# Designing a Nanobody Against a DUF5329 Family Protein

The target is a DUF5329 family protein from Thermodesulfobacteriota.

Target sequence: MFILIFALYLSLETIPSFADVTESQKPEVEHLLEFVESSNCLFERNGSQHDGKEAAKHIKRKYKHFRDQITTTEEFIEFSGTKSTISGKNYLIYCGNNEPIESSVWLLEELTLFRNQS

Starting nanobody, numbered sequentially along the chain: QVQLQESGGGLVQAGGSLRLSCAASEHISSSYDVGWFRQAPGKEREFVAAIESFEDSPYYADSVKGRFTISRDNAKRTQYLQMSSLKPEDTAVYYCAAFGMVREGGKAELKRYWGQGTQVTVSS

Co-folded model of the target and the binder:
Amino acid sequence: MFILIFALYLSLETIPSFADVTESQKPEVEHLLEFVESSNCLFERNGSQHDGKEAAKHIKRKYKHFRDQITTTEEFIEFSGTKSTISGKNYLIYCGNNEPIESSVWLLEELTLFRNQS
Amino acid sequence: QVQLQESGGGLVQAGGSLRLSCAASEHISSSYDVGWFRQAPGKEREFVAAIESFEDSPYYADSVKGRFTISRDNAKRTQYLQMSSLKPEDTAVYYCAAFGMVREGGKAELKRYWGQGTQVTVSS
């Protein structure tokens, strides 16, 4: 009885294979996706501008593909929202008349604000 | 191992057109950017055109916008560069490329694949 229960617990605890972000970080990823989707900013990818809906859809596709390599919200930003692989160019965010900002910086700033609210 | 093979290069008069093809030995995931680079004698290799990963969206260097069109046919494992309104300045060796992430043993690795190159010569 105890040996079977102990072995079952060890099996469950020793095989974390393709983890997503932690349960506590899932709200952070969801917030960032909603932040992108609802933004009034334009996302520049490889010289073409996209609205927040298109940008969020793109980031969601990359996230789904890389999910097994993404264990933190910061890694979600790095793999899914940062740059083109072939050009090596960072995605740029244009909000109003402000200077453009790198997508990674923009998302990390929002993550910091989100974490400070709670 | 993915291998890329270019074809369709050659000699063409200014104002003419060529279509380059790039065949892959294996299926290339939508997680790859696929594209074309070129290198003129004595110059560094420069970006020409690519199809953005996950979106199948083309993008171009400023010097070729409006004249070149990139496309891909995943069923044939082939990408194309349609070149029109060619100029002598387009003379170069053209290289097909694929850049992307693959899963190997549960790890993501950046992979870069290059073709051997095909010569394009545009005479005036």

All structures and binding outcomes here are computed predictions, untested by experiment.

## 1. V to T at position 34

The predicted interface after changing V to T at position 34 is plausibly about as stable as before. This CDR1 residue only grazes target I86, as either valine or threonine. Elsewhere, binder E52 gains a hydrogen bond to target N46 and binder R103 meets target Q69, without net benefit. The starting design remains the baseline, the best design so far, on which each step builds.

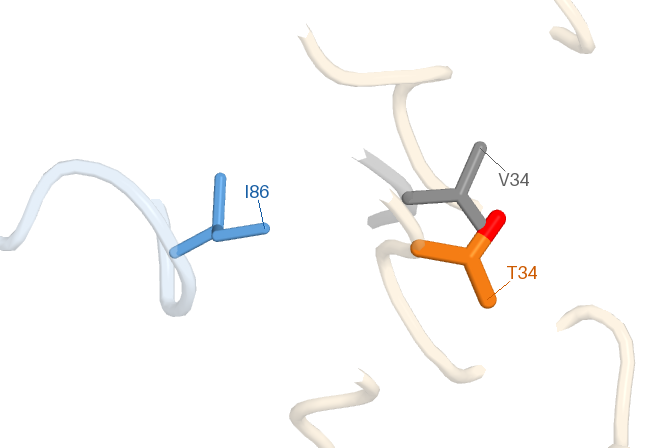
V to T at position 34 beside target I86, with the old side chain gray, the new one orange and the target blue. In every panel, a dashed line is a polar contact in that particular model; only those that persist from model to model count as bonds in the text.

## 2. F to E at position 99

Given F to E at position 99, the variant is expected to surpass the baseline in binding the target. The CDR3 phenylalanine rests against target T85 and I86, whereas glutamate touches only T85. Meanwhile, binder E52 gains a hydrogen bond to the backbone of target I86. This loop's polar groups may suit a polar neighbor better than an aromatic ring. The change enters the baseline.

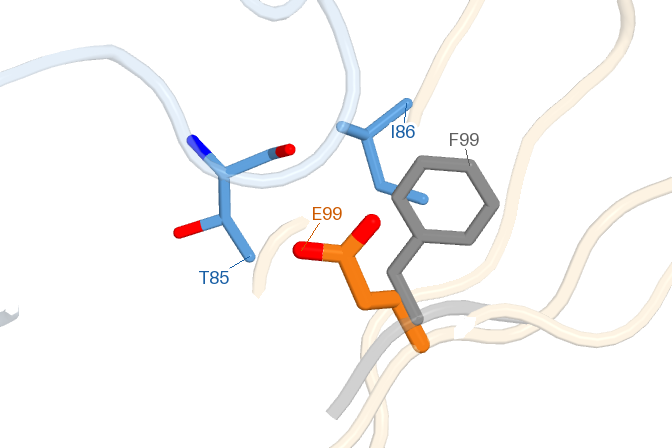
F to E at position 99 near target T85 and I86, with the old binder laid onto the new pose.

## 3. A to I at position 50

With A to I at position 50, predicted binding goes down. The CDR2 alanine sits against target I86, and the larger isoleucine also reaches target S87. Binder E52 trades its hydrogen bond to the target's I86 backbone for one to S84. The added bulk may nudge the loop out of a favorable fit, so alanine stays.

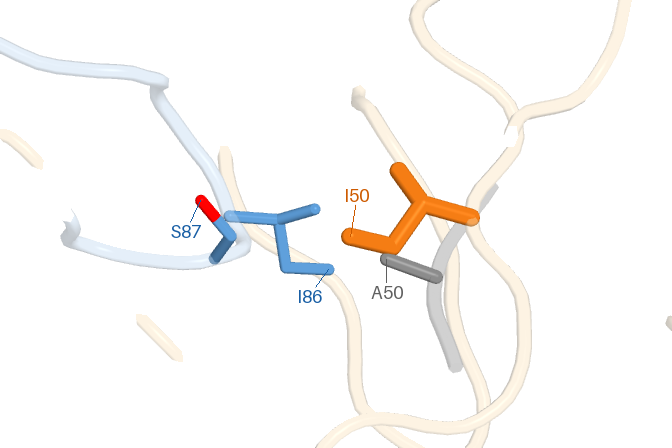
A to I at position 50 beside target I86 and S87.

## 4. V to T at position 34, G to E at 35, L to E at 110

Against the baseline, combining V to T at position 34, G to E at position 35 and L to E at position 110 gives far weaker predicted binding. The variant cannot be placed reliably on the target, so its contacts are unknown.

In the baseline, CDR1 residues V34 and G35 skim target I86, while L110 in CDR3 lies against target F66, F79 and T85. A charge beside those aromatic rings is probably costly, and glutamate may not fit in place of glycine. Only the change at 34 has been tried alone, with little effect. All three are discarded.

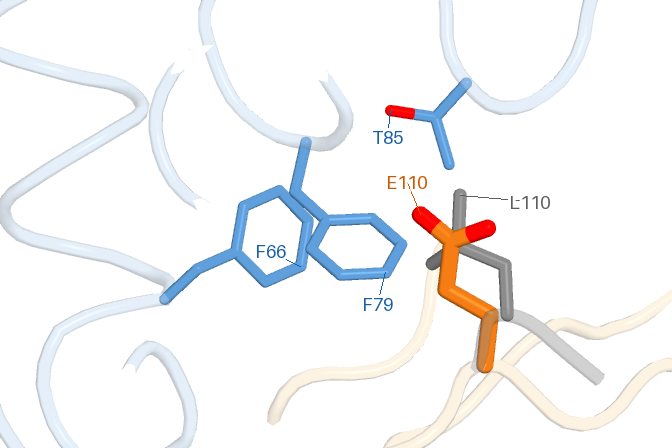
L to E at position 110 near target F66, F79 and T85, with the variant laid onto the earlier design's pose.

## 5. V to P at position 102, L to Y at 110

The modelled interface after V to P at position 102 and L to Y at position 110 is plausibly less stable. In CDR3, proline gives up valine's faint contact with target Q69, and tyrosine keeps target T85 but loses leucine's contacts with F66 and F79. Binder R112 also loses its hydrogen bond to the target's T85 backbone and its packing against I86. Proline may reshape CDR3, or tyrosine may be too large. Neither change is kept.

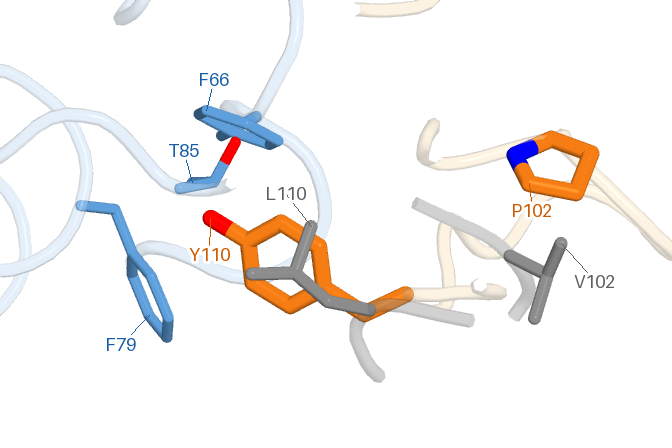
L to Y at position 110 and V to P at position 102 with target F66, F79 and T85, the old binder laid onto the new pose.

## 6. V to W at position 34, G to D at 35, L to V at 110

Given V to W at position 34, G to D at position 35 and L to V at position 110, the variant is expected to fall far short of the baseline in binding. No dependable pose emerges. The CDR1 changes add bulk and charge close to target I86, while valine may be too short to span target F66, F79 and T85 as leucine does. Any of these could be responsible, and the baseline stands.

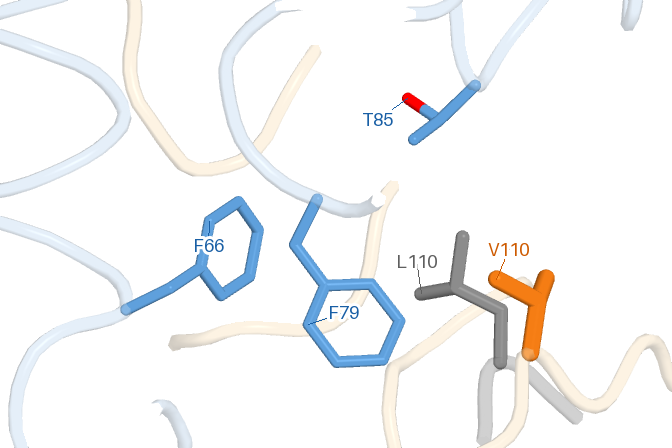
L to V at position 110 with target F66, F79 and T85.

## 7. D to S at position 33, R to H at 112

With D to S at position 33 and R to H at position 112, predicted binding drops. The CDR1 aspartate contacts target T85 and I86, but serine retains only I86. The CDR3 arginine hydrogen-bonds to the backbone of both target residues and leans on I86, whereas histidine hardly reaches T85. New hydrogen bonds elsewhere, including those from binder E52 and Y59 to target S84, apparently fail to make up for the shorter side chains. Both changes are dropped.

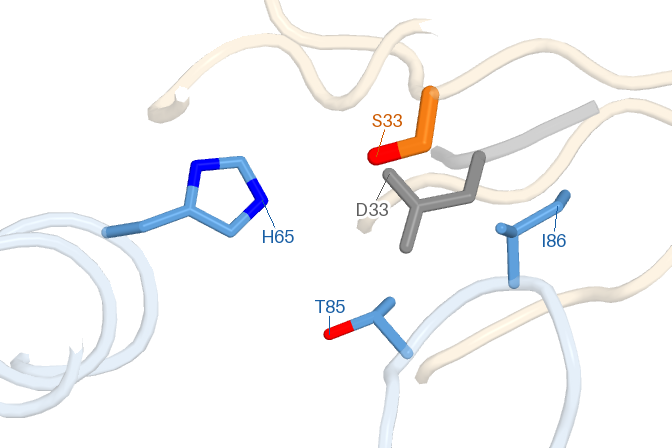
D to S at position 33 with target H65, T85 and I86.

## 8. M to I at position 101, E to R at 109

Compared with the baseline, M to I at position 101 with E to R at position 109 gives stronger predicted binding. Both CDR3 positions keep their partners: residue 101 nestles against target F66, Q69 and F79, and residue 109 brushes F79. Binder F54 gains contact with target H58 and binder R103 hydrogen-bonds to target T71, though binder E52 loses its bond to the target's I86 backbone. The less flexible isoleucine may suit the aromatic patch, but neither change can be credited alone. Both are carried forward.

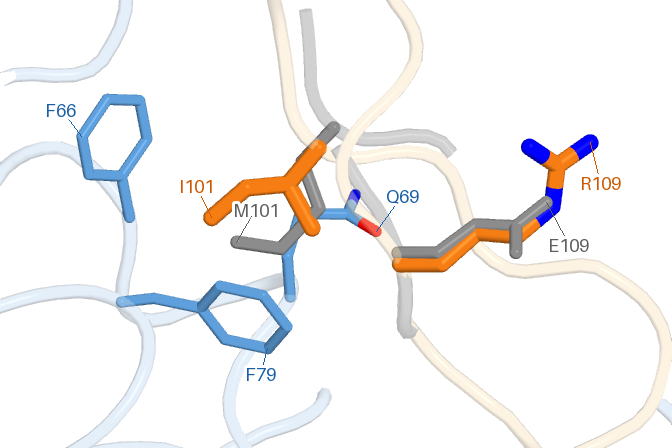
M to I at position 101 and E to R at position 109 with target F66, Q69 and F79.

## 9. S to Y at position 30, V to F at 34, E to D at 55

After S to Y at position 30, V to F at position 34 and E to D at position 55, the computed interface is plausibly more stable. In CDR1, tyrosine lightly touches target H65 where serine has no lasting partner, and residue 34 still grazes target I86. In CDR2, aspartate gives up glutamate's hydrogen bond to target H58 and salt bridge with target R61.

These local contacts do not explain the gain. It may arise elsewhere: binder E52 forms a salt bridge with target K62, and binder S31 exchanges a hydrogen bond with target H65 for one with Q69. All three changes join the baseline.

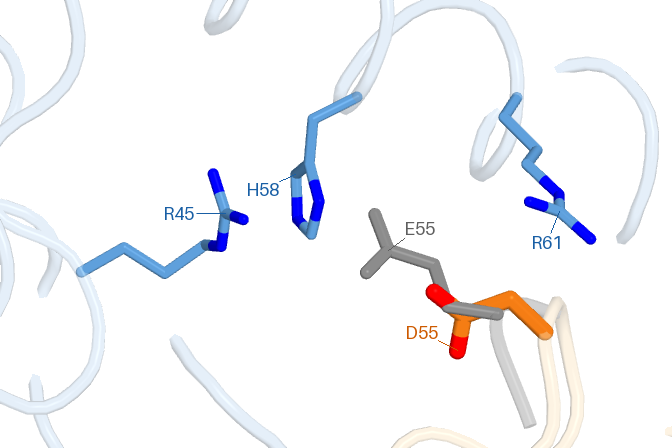
E to D at position 55 with target R45, H58 and R61.

## 10. S to H at position 53

Given S to H at position 53, the variant is expected to bind less well than the baseline. The CDR2 serine hydrogen-bonds to target H65, whereas histidine merely rests against it, and binder S31 loses its bond to target Q69. A new salt bridge from binder D55 to target R45 apparently does not compensate. The small hydroxyl seems a better fit beside this helix, and serine is retained.

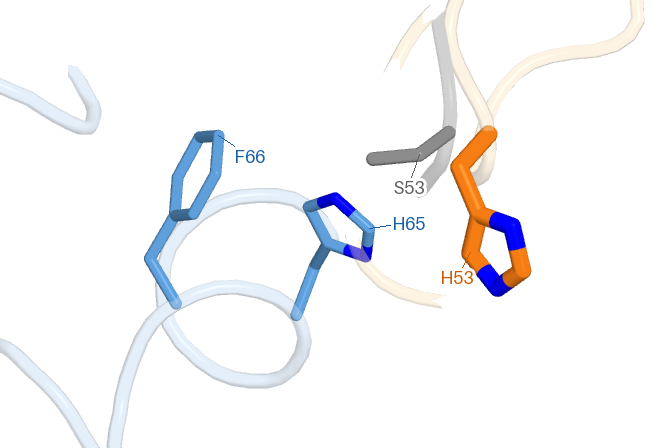
S to H at position 53 with target H65 and F66.

## 11. D to T at position 55

With D to T at position 55, computed binding declines. Threonine makes fuller contact with target R61 than aspartate does, but binder E52 loses its salt bridge with target K62. A negative charge probably helps near this basic stretch of helix, even with little direct contact. The baseline keeps aspartate.

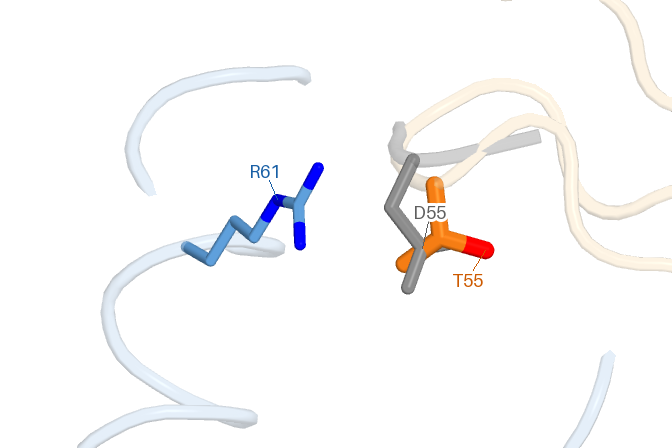
D to T at position 55 beside target R61.

## 12. S to Q at position 31

Relative to the baseline, S to Q at position 31 is predicted to bind more strongly. The CDR1 serine already touches target H65 and F66 and hydrogen-bonds to Q69. Glutamine preserves these contacts and adds hydrogen bonds to target D68 and the H65 backbone, probably because its amide reaches farther and can both donate and accept. Binder Y59 gains a hydrogen bond to target K89, while binder E52 loses one to target T85. The change is kept.

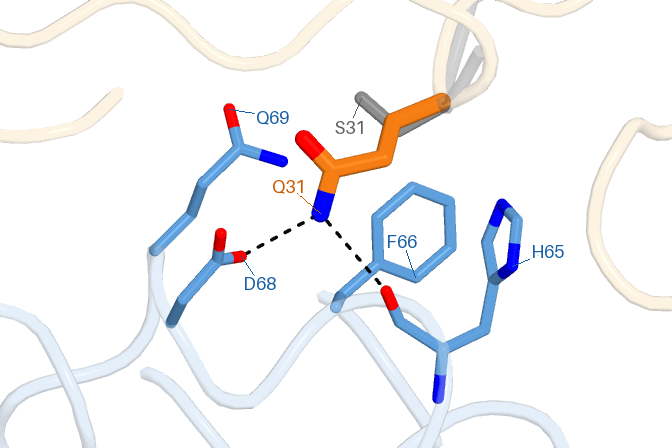
S to Q at position 31 with target H65, F66, D68 and Q69.

## 13. E to M at position 99

The predicted interface after E to M at position 99 is plausibly far less stable. In the current baseline, glutamate contacts target I86 and hydrogen-bonds to its backbone. Methionine loses both interactions and lies against target T85, while binder Y30 and Q31 lose their packing on target H65. Together with step 2, this suggests that the site prefers a hydrogen-bond acceptor to a nonpolar side chain. Glutamate stays.

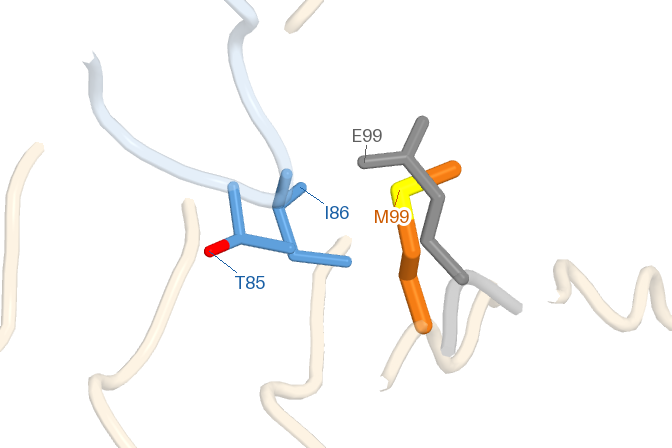
E to M at position 99 with target T85 and I86.

## 14. I to E at position 101

Given I to E at position 101, expected binding falls far below that of the baseline. Isoleucine covers target F66, Q69 and F79, but the glutamate variant has no trustworthy placement. Methionine and isoleucine are both accommodated here, so the likely cause is the cost of burying a charge against aromatic rings. The change is rejected.

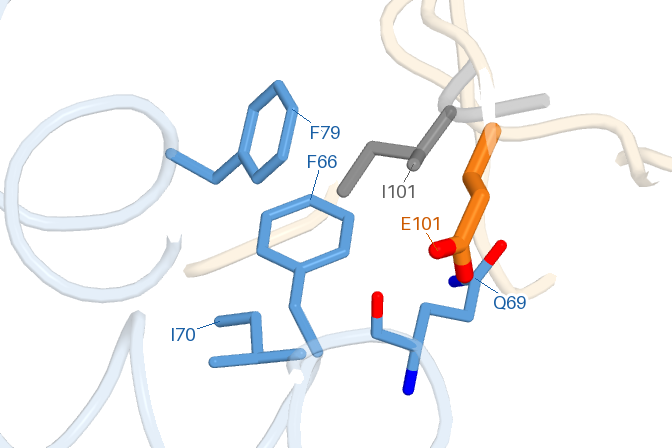
I to E at position 101 near target F66, Q69, I70 and F79, with the variant laid onto the earlier design's pose.

## 15. F to W at position 54

With F to W at position 54, modelled binding goes down. Either ring at this CDR2 position lies along target H58, R61, K62 and H65, and with tryptophan binder E52 even gains a hydrogen bond to target T85. The contacts do not explain the loss, although the larger ring may fit less comfortably. Phenylalanine remains.

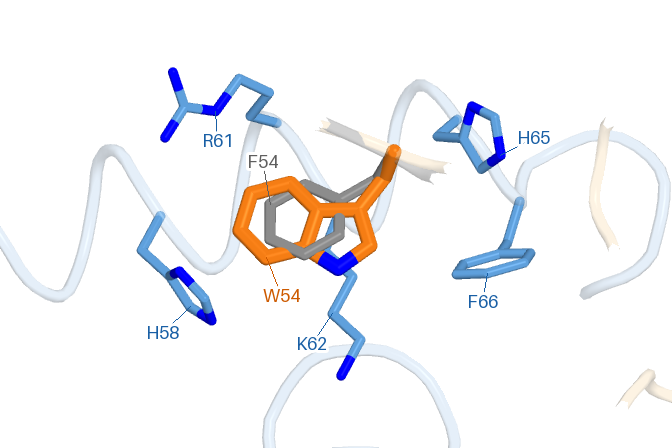
F to W at position 54 with target H58, R61, K62, H65 and F66.

## 16. Q to W at position 31, E to S at 52

Against the baseline, Q to W at position 31 with E to S at position 52 gives far weaker predicted binding. Tryptophan retains only packing against target H65, losing glutamine's hydrogen bonds. In CDR2, glutamate pairs with target K62, touches S84 and bonds to the T85 backbone, whereas serine finds no stable partner. Both losses probably matter, though this step cannot separate them. Neither change is adopted.

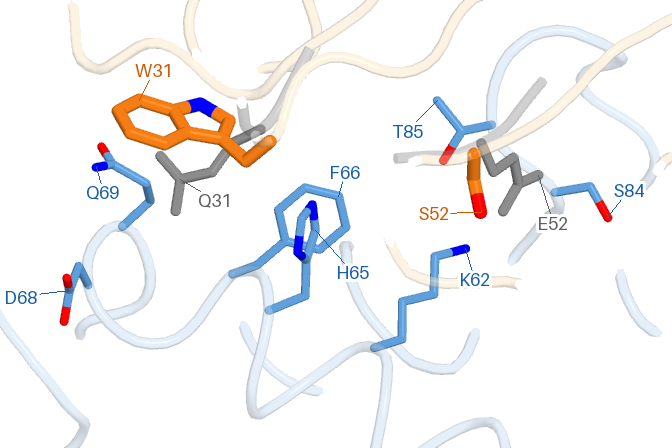
Q to W at position 31 and E to S at position 52 with target K62, H65, F66, D68, Q69, S84 and T85.

## What the target wants from a binder

The best design comes from step 12 and is predicted to bind far better than the start, with a confidently modelled interface. Its new residues are Y30, Q31, F34, D55, E99, I101 and R109.

Final sequence: QVQLQESGGGLVQAGGSLRLSCAASEHISYQYDFGWFRQAPGKEREFVAAIESFDDSPYYADSVKGRFTISRDNAKRTQYLQMSSLKPEDTAVYYCAAEGIVREGGKARLKRYWGQGTQVTVSS

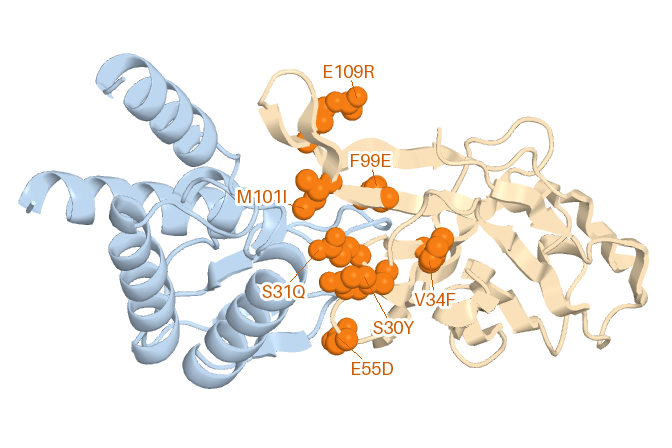
The final complex, with the target pale blue, the binder pale orange and side chains that differ from the start as orange spheres.

At the target loop around I86, the predictions favor close packing combined with backbone hydrogen bonds. Binder D33, a small A50 and framework residues F37 and F47 surround target I86, while binder E52, E99 and R112 engage the loop's backbone. Glutamate at 99 is especially well supported, outperforming both phenylalanine and methionine in single changes.

At the target's aromatic F66 and F79, the predictions favor aliphatic side chains, as in binder I101 and L110. Along the target stretch from H58 to Q69, they favor a binder with a long amide at 31, a small hydroxyl at 53, phenylalanine at 54 and acids at 52 and 55.

The predictions argue against an acid at binder position 101, nonpolar residues at 99 and extra bulk at 50, 53 or 54. Replacing binder D33, G35, E52, L110 or R112 also looks unfavorable, although that evidence comes only from combined changes.